# Editing a minibinder against methylated-DNA--[protein]-cysteine S-methyltransferase

The target is methylated-DNA--[protein]-cysteine S-methyltransferase from Alphaproteobacteria.

Target sequence: MSQNNNNYAAGFDTPLGRMILLAEDTSTENKKATSMQLIGLGFAGIKMNDEAVIADLSRQLGCQNVLSNPEKLRPLATQILDQPHKVPVSLRGTNFQKKVWRRLMEIPTGTTTTYGKISDNLQSAPRAVGTAVGKNPISLLVPCHRVIGSTGHLHGYRWGLDIKKSLLAAEGAPVSVAL

Starting binder sequence: SRMSARELKEEVARLFAEGKFTSILEAIKENRSSLSEEEFQEVISALKRLVPKAPPQAQTVFLLGIHKLEQ

All structures and outcomes here come from computational prediction, and none is measured.

## Asparagine in place of Phe21, phenylalanine in place of Leu64

Problem: Say what these two binder edits do to the interaction with the target.

Solution: They are predicted to tighten it, and this variant becomes the reference, the best design so far and the base for further edits. Binder Asn21 keeps the contacts with target Asp82 and adds side-chain hydrogen bonds to the backbone of target Leu81 and Asp82. Binder Phe64, in helix 4, lies against target Leu16 and Leu167 as leucine did, but loses target Ala170. Either the added bonds or the larger nonpolar surface could be responsible.

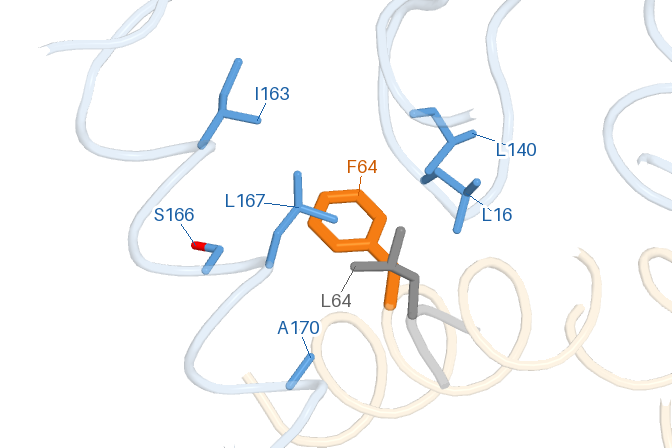
Phenylalanine in place of Leu64 near target Leu16, Leu167 and Ala170, with the old side chain gray, the new one orange and target residues blue. In every panel, a dashed line is a polar contact in that particular model; the text follows the consensus of the predictions, so the two can differ.

## Lysine in place of Gly19, asparagine in place of Pro55, phenylalanine in place of Gln57

Problem: Were the binder to carry these edits, how would it fare?

Solution: Likely worse than the reference, which stays. The binder shifts, and its residues 55 and 57 both lose target His85. Binder Phe57 settles against target Ile80, Pro84 and Leu140, while Lys19 only grazes the target. The new nonpolar packing may not repay the displacement, though no single edit can be blamed.

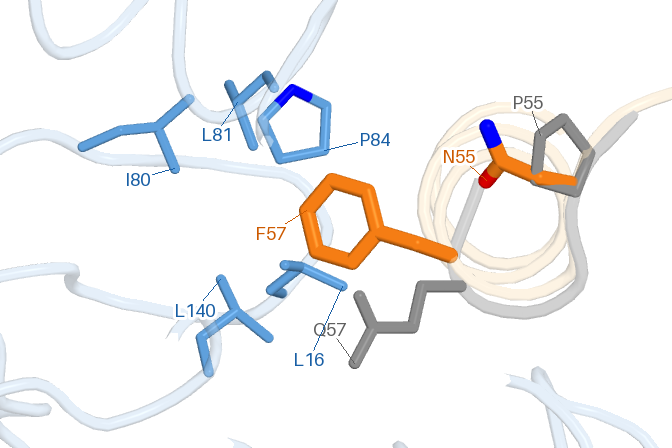
Phenylalanine in place of Gln57 and asparagine in place of Pro55, with target Ile80, Pro84 and Leu140 and the old binder laid onto the new pose.

## Glutamate in place of His67

Problem: Following this edit, how does the binder compare with the reference?

Solution: It is predicted to bind worse, so histidine stays. Binder His67, late in helix 4, rests against target Ser166 and Ala170, whereas glutamate keeps only the alanine. A carboxylate probably covers these small, uncharged residues less well than a ring.

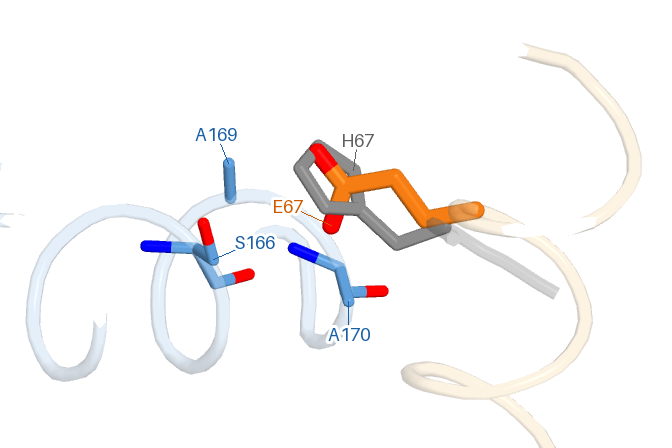
Glutamate in place of His67 beside target Ser166, Ala169 and Ala170.

## Alanine in place of Gly65

Problem: Is this variant predicted to bind the target more strongly?

Solution: No, it appears comparable and is not kept. Binder Gly65 in helix 4 just brushes target Leu16, and alanine brushes target Pro15 as well. The added methyl group seems to bury too little surface to matter.

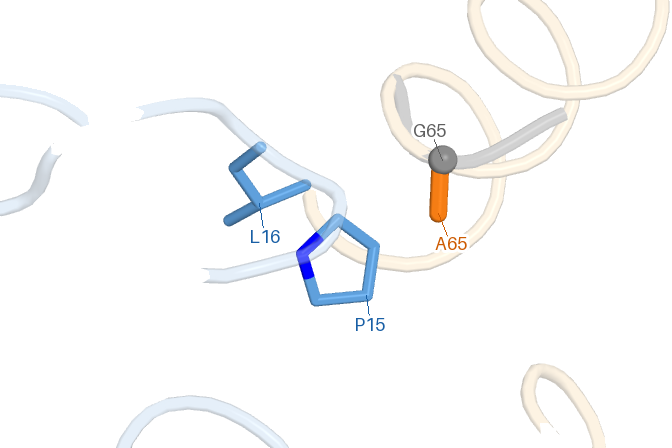
Alanine in place of Gly65 near target Pro15 and Leu16.

## Leucine in place of Pro55, tyrosine in place of Val61, tryptophan in place of Lys68

Problem: Say what these edits do to the interaction.

Solution: They are predicted to loosen it greatly and are dropped. In the reference, binder Pro55 meets target His85, binder Val61 meets target Leu81 and Pro84, and binder Lys68 meets target Leu16. The variant cannot be placed reliably, so its contacts are unknown. Crowding by three larger side chains is one possible cause.

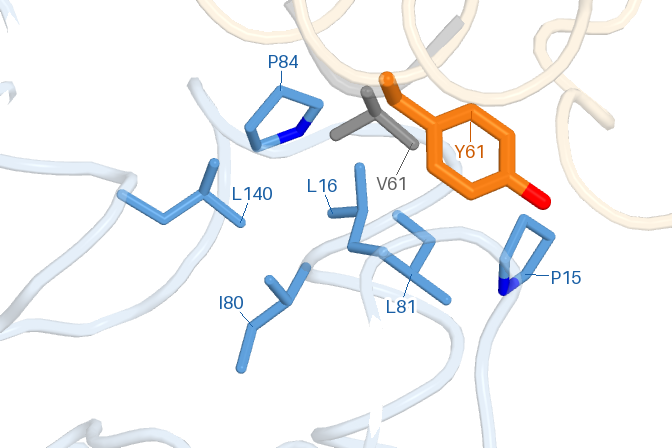
Tyrosine in place of Val61, with target Leu16, Leu81 and Pro84.

## Tyrosine in place of Thr22, histidine in place of Gln57, tryptophan in place of Phe64

Problem: How would a binder with these edits fare against the target?

Solution: Likely far worse than the reference, which stands. Binder Tyr22, in helix 2, reaches target Pro15 but forfeits threonine's side-chain hydrogen bond to target Asp82. Binder His57 trades target His85 for Leu141, and binder Trp64 adds target Ile163. The lost bond or the extra bulk may outweigh the new contacts.

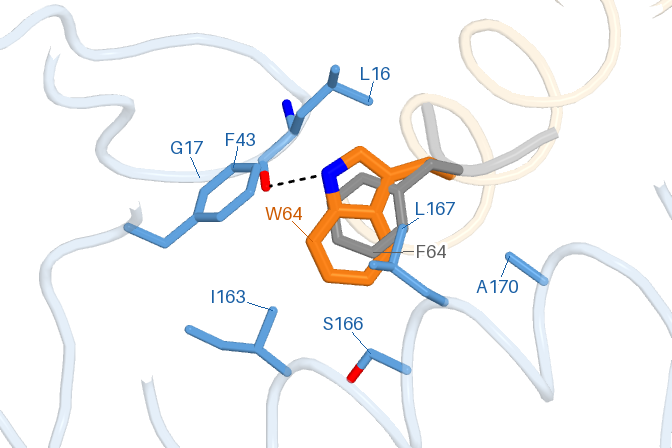
Tryptophan in place of Phe64 among target Leu16, Ile163 and Leu167.

## Arginine in place of Asn21, histidine in place of Thr60, valine in place of Phe64

Problem: After these edits, how does binding compare with the reference?

Solution: It is predicted to be much weaker, and the edits are discarded. No trustworthy arrangement of the complex emerges. The edits replace binder side chains that bond to the backbone of target Leu81 and Asp82 (position 21), bond to target Arg146 (60), and cover target Leu16 and Leu167 (64). Any of these could matter.

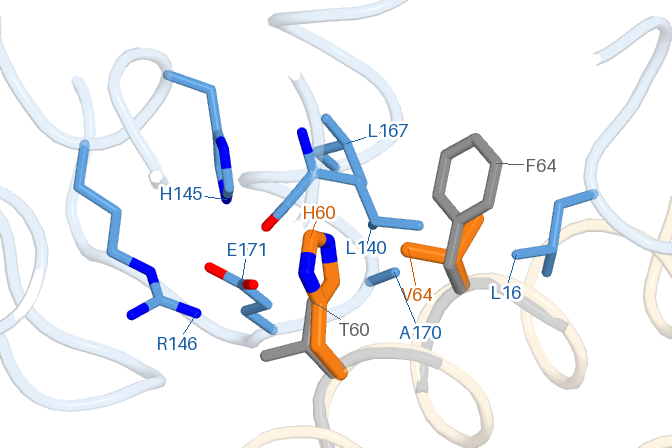
Valine in place of Phe64 and histidine in place of Thr60, laid onto the reference's pose near target Leu16, Arg146 and Leu167.

## Tyrosine in place of Gln57

Problem: Is this variant expected to bind more strongly?

Solution: No, it appears to bind far more weakly, so glutamine stays. Binder Gln57, early in helix 4, sits against target Pro84 and His85, and with tyrosine the binder's placement becomes uncertain. A rigid ring may fit poorly here, consistent with the variants containing phenylalanine or histidine at this position.

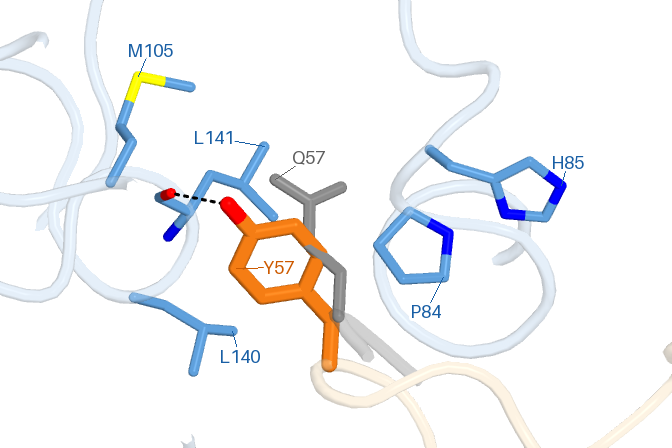
Tyrosine in place of Gln57, with target Pro84, His85 and Leu141.

## Serine in place of Ala58

Problem: Say what this edit does to the interaction with the target.

Solution: It tightens the modelled interaction, and the variant becomes the reference. Binder Ala58 in helix 4 presses against target Pro84, while serine only skims target Asp82 and Pro84. A hydroxyl might suit this partly polar edge, but the contacts do not explain the gain.

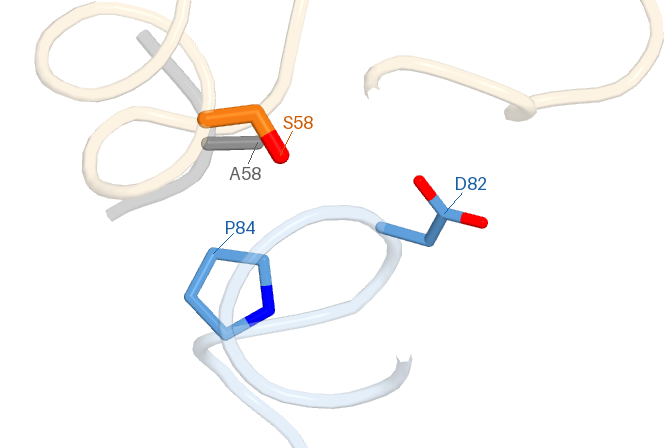
Serine in place of Ala58 near target Asp82 and Pro84.

## Lysine in place of Pro56

Problem: Were the binder to carry this edit, how would it fare?

Solution: Likely far worse than the reference, which is unchanged. Binder Pro56 hardly reaches target Thr109. Lysine bonds to the backbone of target Met105, but binder Val61 loses target Leu16. Proline often stabilizes the start of a helix, and helix 4 may depend on that in this particular sequence.

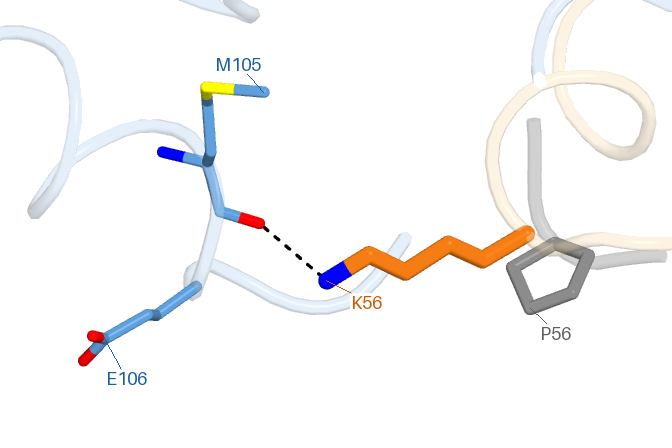
Lysine in place of Pro56 near target Met105 and Glu106.

## Leucine in place of Lys68

Problem: Following this edit, how does the binder compare with the reference?

Solution: It is predicted to bind far better and becomes the reference. Both side chains, near the end of helix 4, contact target Leu16, and binder Asn21 now also leans on target Leu81. Leucine probably suits the hydrophobic partner because it covers it without bringing a charge alongside.

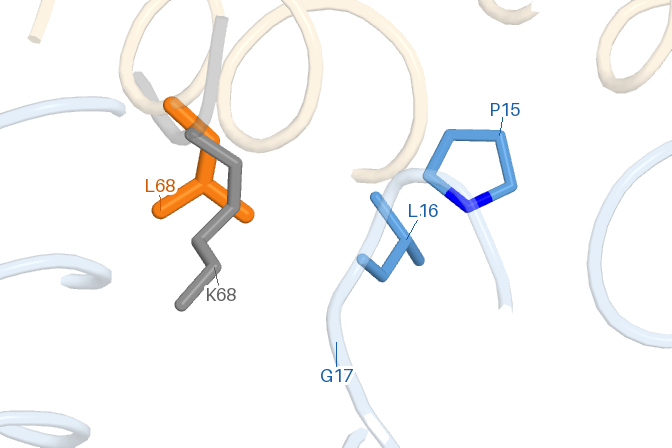
Leucine in place of Lys68 beside target Pro15, Leu16 and Gly17.

## Lysine in place of Asn21, lysine in place of Gln57

Problem: Is this variant predicted to bind more strongly?

Solution: No, it appears to bind much more weakly and is set aside. Binder Lys21 retains the bonds to target Asp82 but not the one to the backbone of target Leu81. Binder Lys57 touches target Pro84 and His85 but lacks glutamine's bond to the latter's backbone. Amides may match these backbone groups better than lysines do, though the two effects cannot be separated.

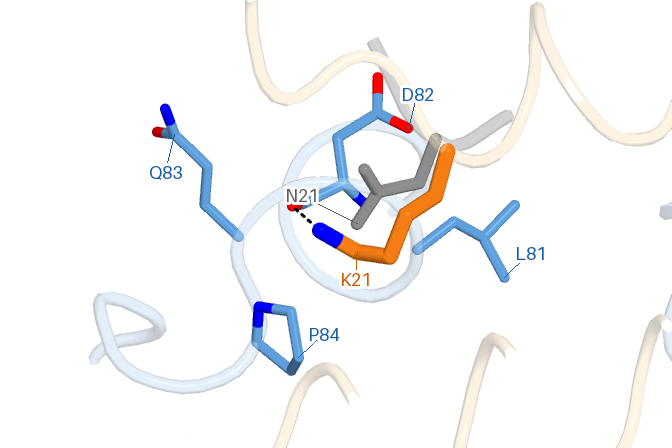
Lysine in place of Asn21 near target Leu81 and Asp82.

## Alanine in place of Ser58, threonine in place of Val61

Problem: Say what this pair of edits does to the interaction.

Solution: It is predicted to loosen it, and neither edit is kept. Binder Ala58 returns to target Pro84, undoing an earlier favorable edit. Binder Thr61, midway along helix 4, bonds to the backbone of target Leu81 but loses valine's contact with target Leu16. A hydroxyl may be unwelcome between leucines, although the reversal alone could explain the result.

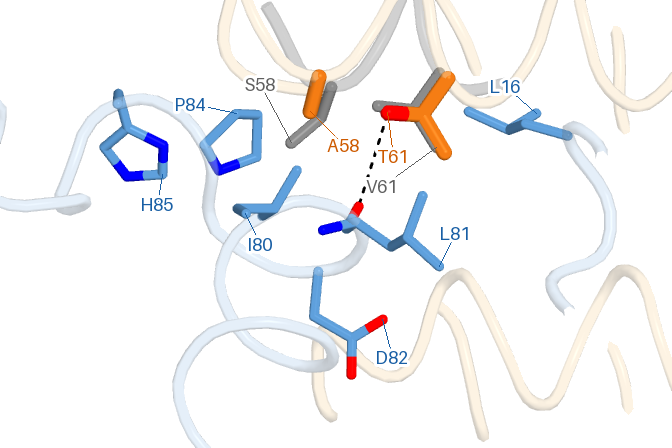
Threonine in place of Val61 and alanine in place of Ser58 near target Leu16, Leu81 and Pro84.

## Alanine in place of Leu68

Problem: How would the binder fare if it carried this edit?

Solution: Likely far worse than the reference, so leucine stays. Binder Ala68 falls short of target Leu16 and merely grazes target Pro15, and several contacts elsewhere rearrange. Together with the lysine comparison, this suggests that the position needs reach as well as nonpolar character.

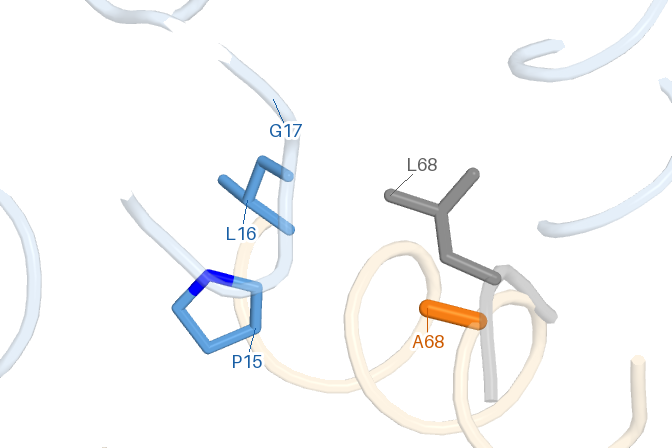
Alanine in place of Leu68 near target Pro15, Leu16 and Gly17.

## Lysine in place of Arg2, phenylalanine in place of Asn21, lysine in place of Pro56

Problem: With these edits made, how does the binder compare with the reference?

Solution: It is predicted to bind far worse and is dropped. Binder residue 2 has no lasting target contact either way. Binder Phe21 loses asparagine's side-chain bonds to target Leu81 and Asp82, and binder Lys56, like proline, only brushes target Thr109. The lost bonds may contribute, as may the edit at 56, which was costly alone.

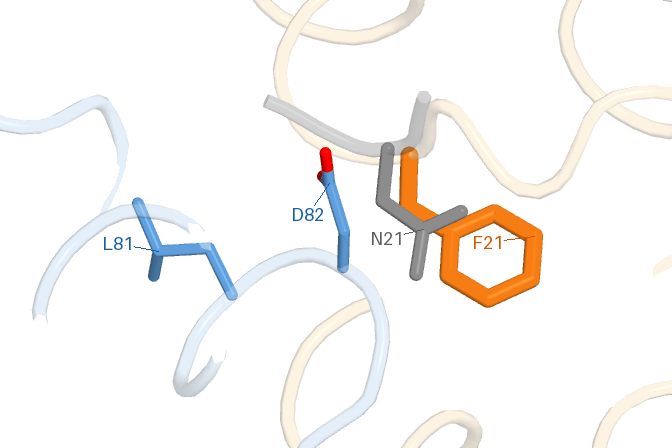
Phenylalanine in place of Asn21 beside target Leu81 and Asp82.

## Lysine in place of Arg2

Problem: Is a variant with only this edit predicted to bind more strongly?

Solution: No, it appears comparable, and arginine stays. One positive side chain replaces another in a binder loop that does not engage the target. The previous variant's loss therefore probably comes from its other edits.

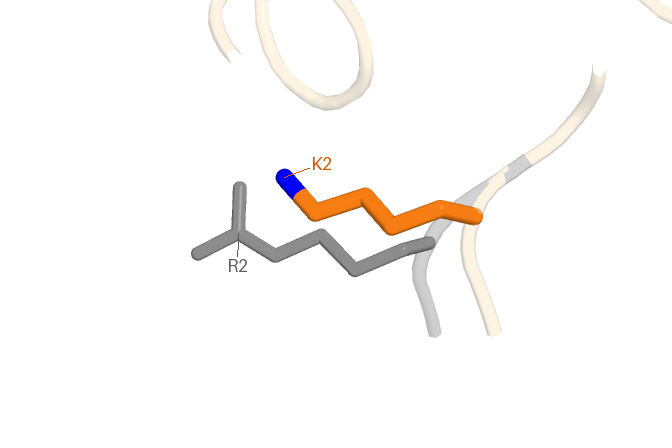
Lysine in place of Arg2, with no target residue near enough to draw.

## Phenylalanine in place of Asn21, alanine in place of Pro52, lysine in place of Pro56

Problem: Say what these edits do to the interaction with the target.

Solution: They are predicted to tighten it, and the variant becomes the reference. Binder Phe21 keeps only its backbone bond to target Asp82, and binder Lys56 still skims target Thr109. Binder residue 52, in helix 3, has no stable target contact before or after. However, binder Ser58 takes over from Gln57 the packing against target Pro84 and the bond to the backbone of target His85.

Two of these edits also appear in a much poorer variant, which points to Ala52 as the difference. Removing both prolines may let helix 4 settle differently, but the alanine is never tested alone.

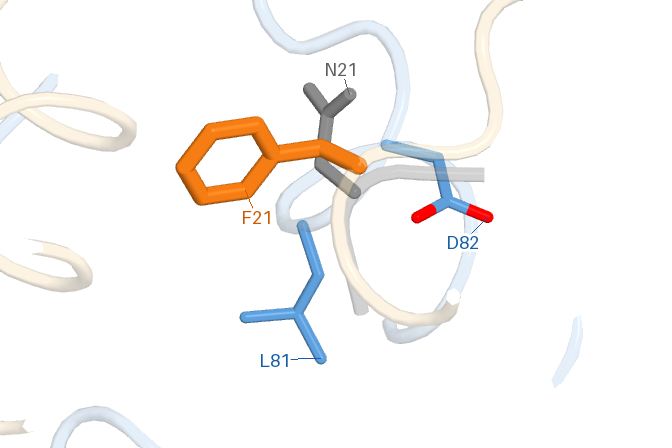
Phenylalanine in place of Asn21, with target Leu81 and Asp82.

## Arginine in place of Lys56

Problem: Were the binder to carry this edit, how would it fare?

Solution: Likely on par with the reference, which keeps lysine. Where lysine grazes target Thr109, binder Arg56 bonds to the backbone of target Glu106 and lies against target Pro108. Binder Thr60 meanwhile loses its bond to target Glu171, so the changes may cancel.

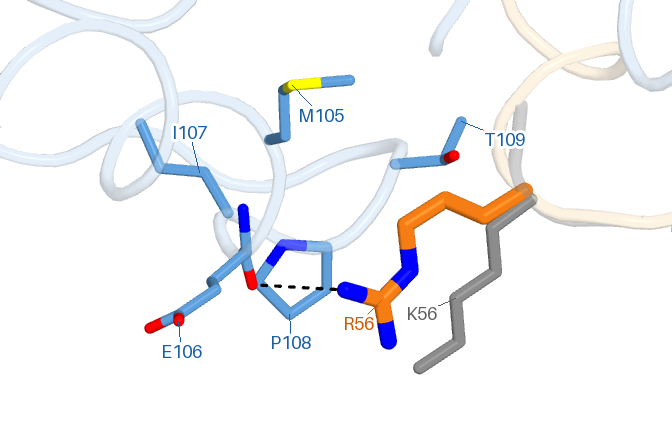
Arginine in place of Lys56 near target Glu106, Pro108 and Thr109.

## What the target wants from a binder

The best design overall is: SRMSARELKEEVARLFAEGKFTSILEAIKENRSSLSEEEFQEVISALKRLVAKAPKQSQTVFLFGIHLLEQ

It differs from the start at binder Ala52, Lys56, Ser58, Phe64 and Leu68, with position 21 back to phenylalanine. It is predicted to bind far better than the start, through a confidently modelled interface.

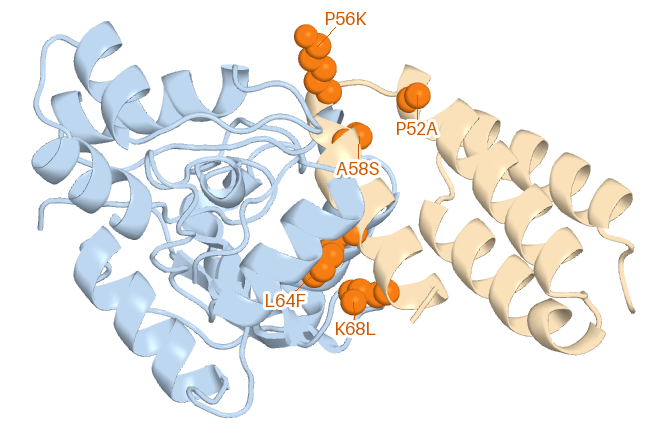
The whole final complex, with the target pale blue, the binder pale orange and side chains that differ from the start as orange spheres.

The predictions favor a nonpolar face on binder helix 4, where Val61, Phe64 and Leu68 together cover target Leu16, Leu81, Pro84, Leu140 and Leu167. The evidence is clearest at binder position 68, where leucine far outperforms lysine and alanine. Next door, binder His67 is preferred to glutamate against target Ser166 and Ala170.

Around that face, they favor neutral side chains that make hydrogen bonds. Binder Thr22 pairs with target Asp82, binder Ser58 with target His85, binder Gln59 with target Thr109, and binder Thr60 with target Arg146 and Glu171. Of these, only serine's benefit is isolated by a single edit.

The predictions argue against replacing binder Gln57, especially with tyrosine, and against adding bulk at several interface positions at once. They also make lysine at binder position 56 conditional: it is costly alone, yet part of an improvement alongside Ala52 and Phe21.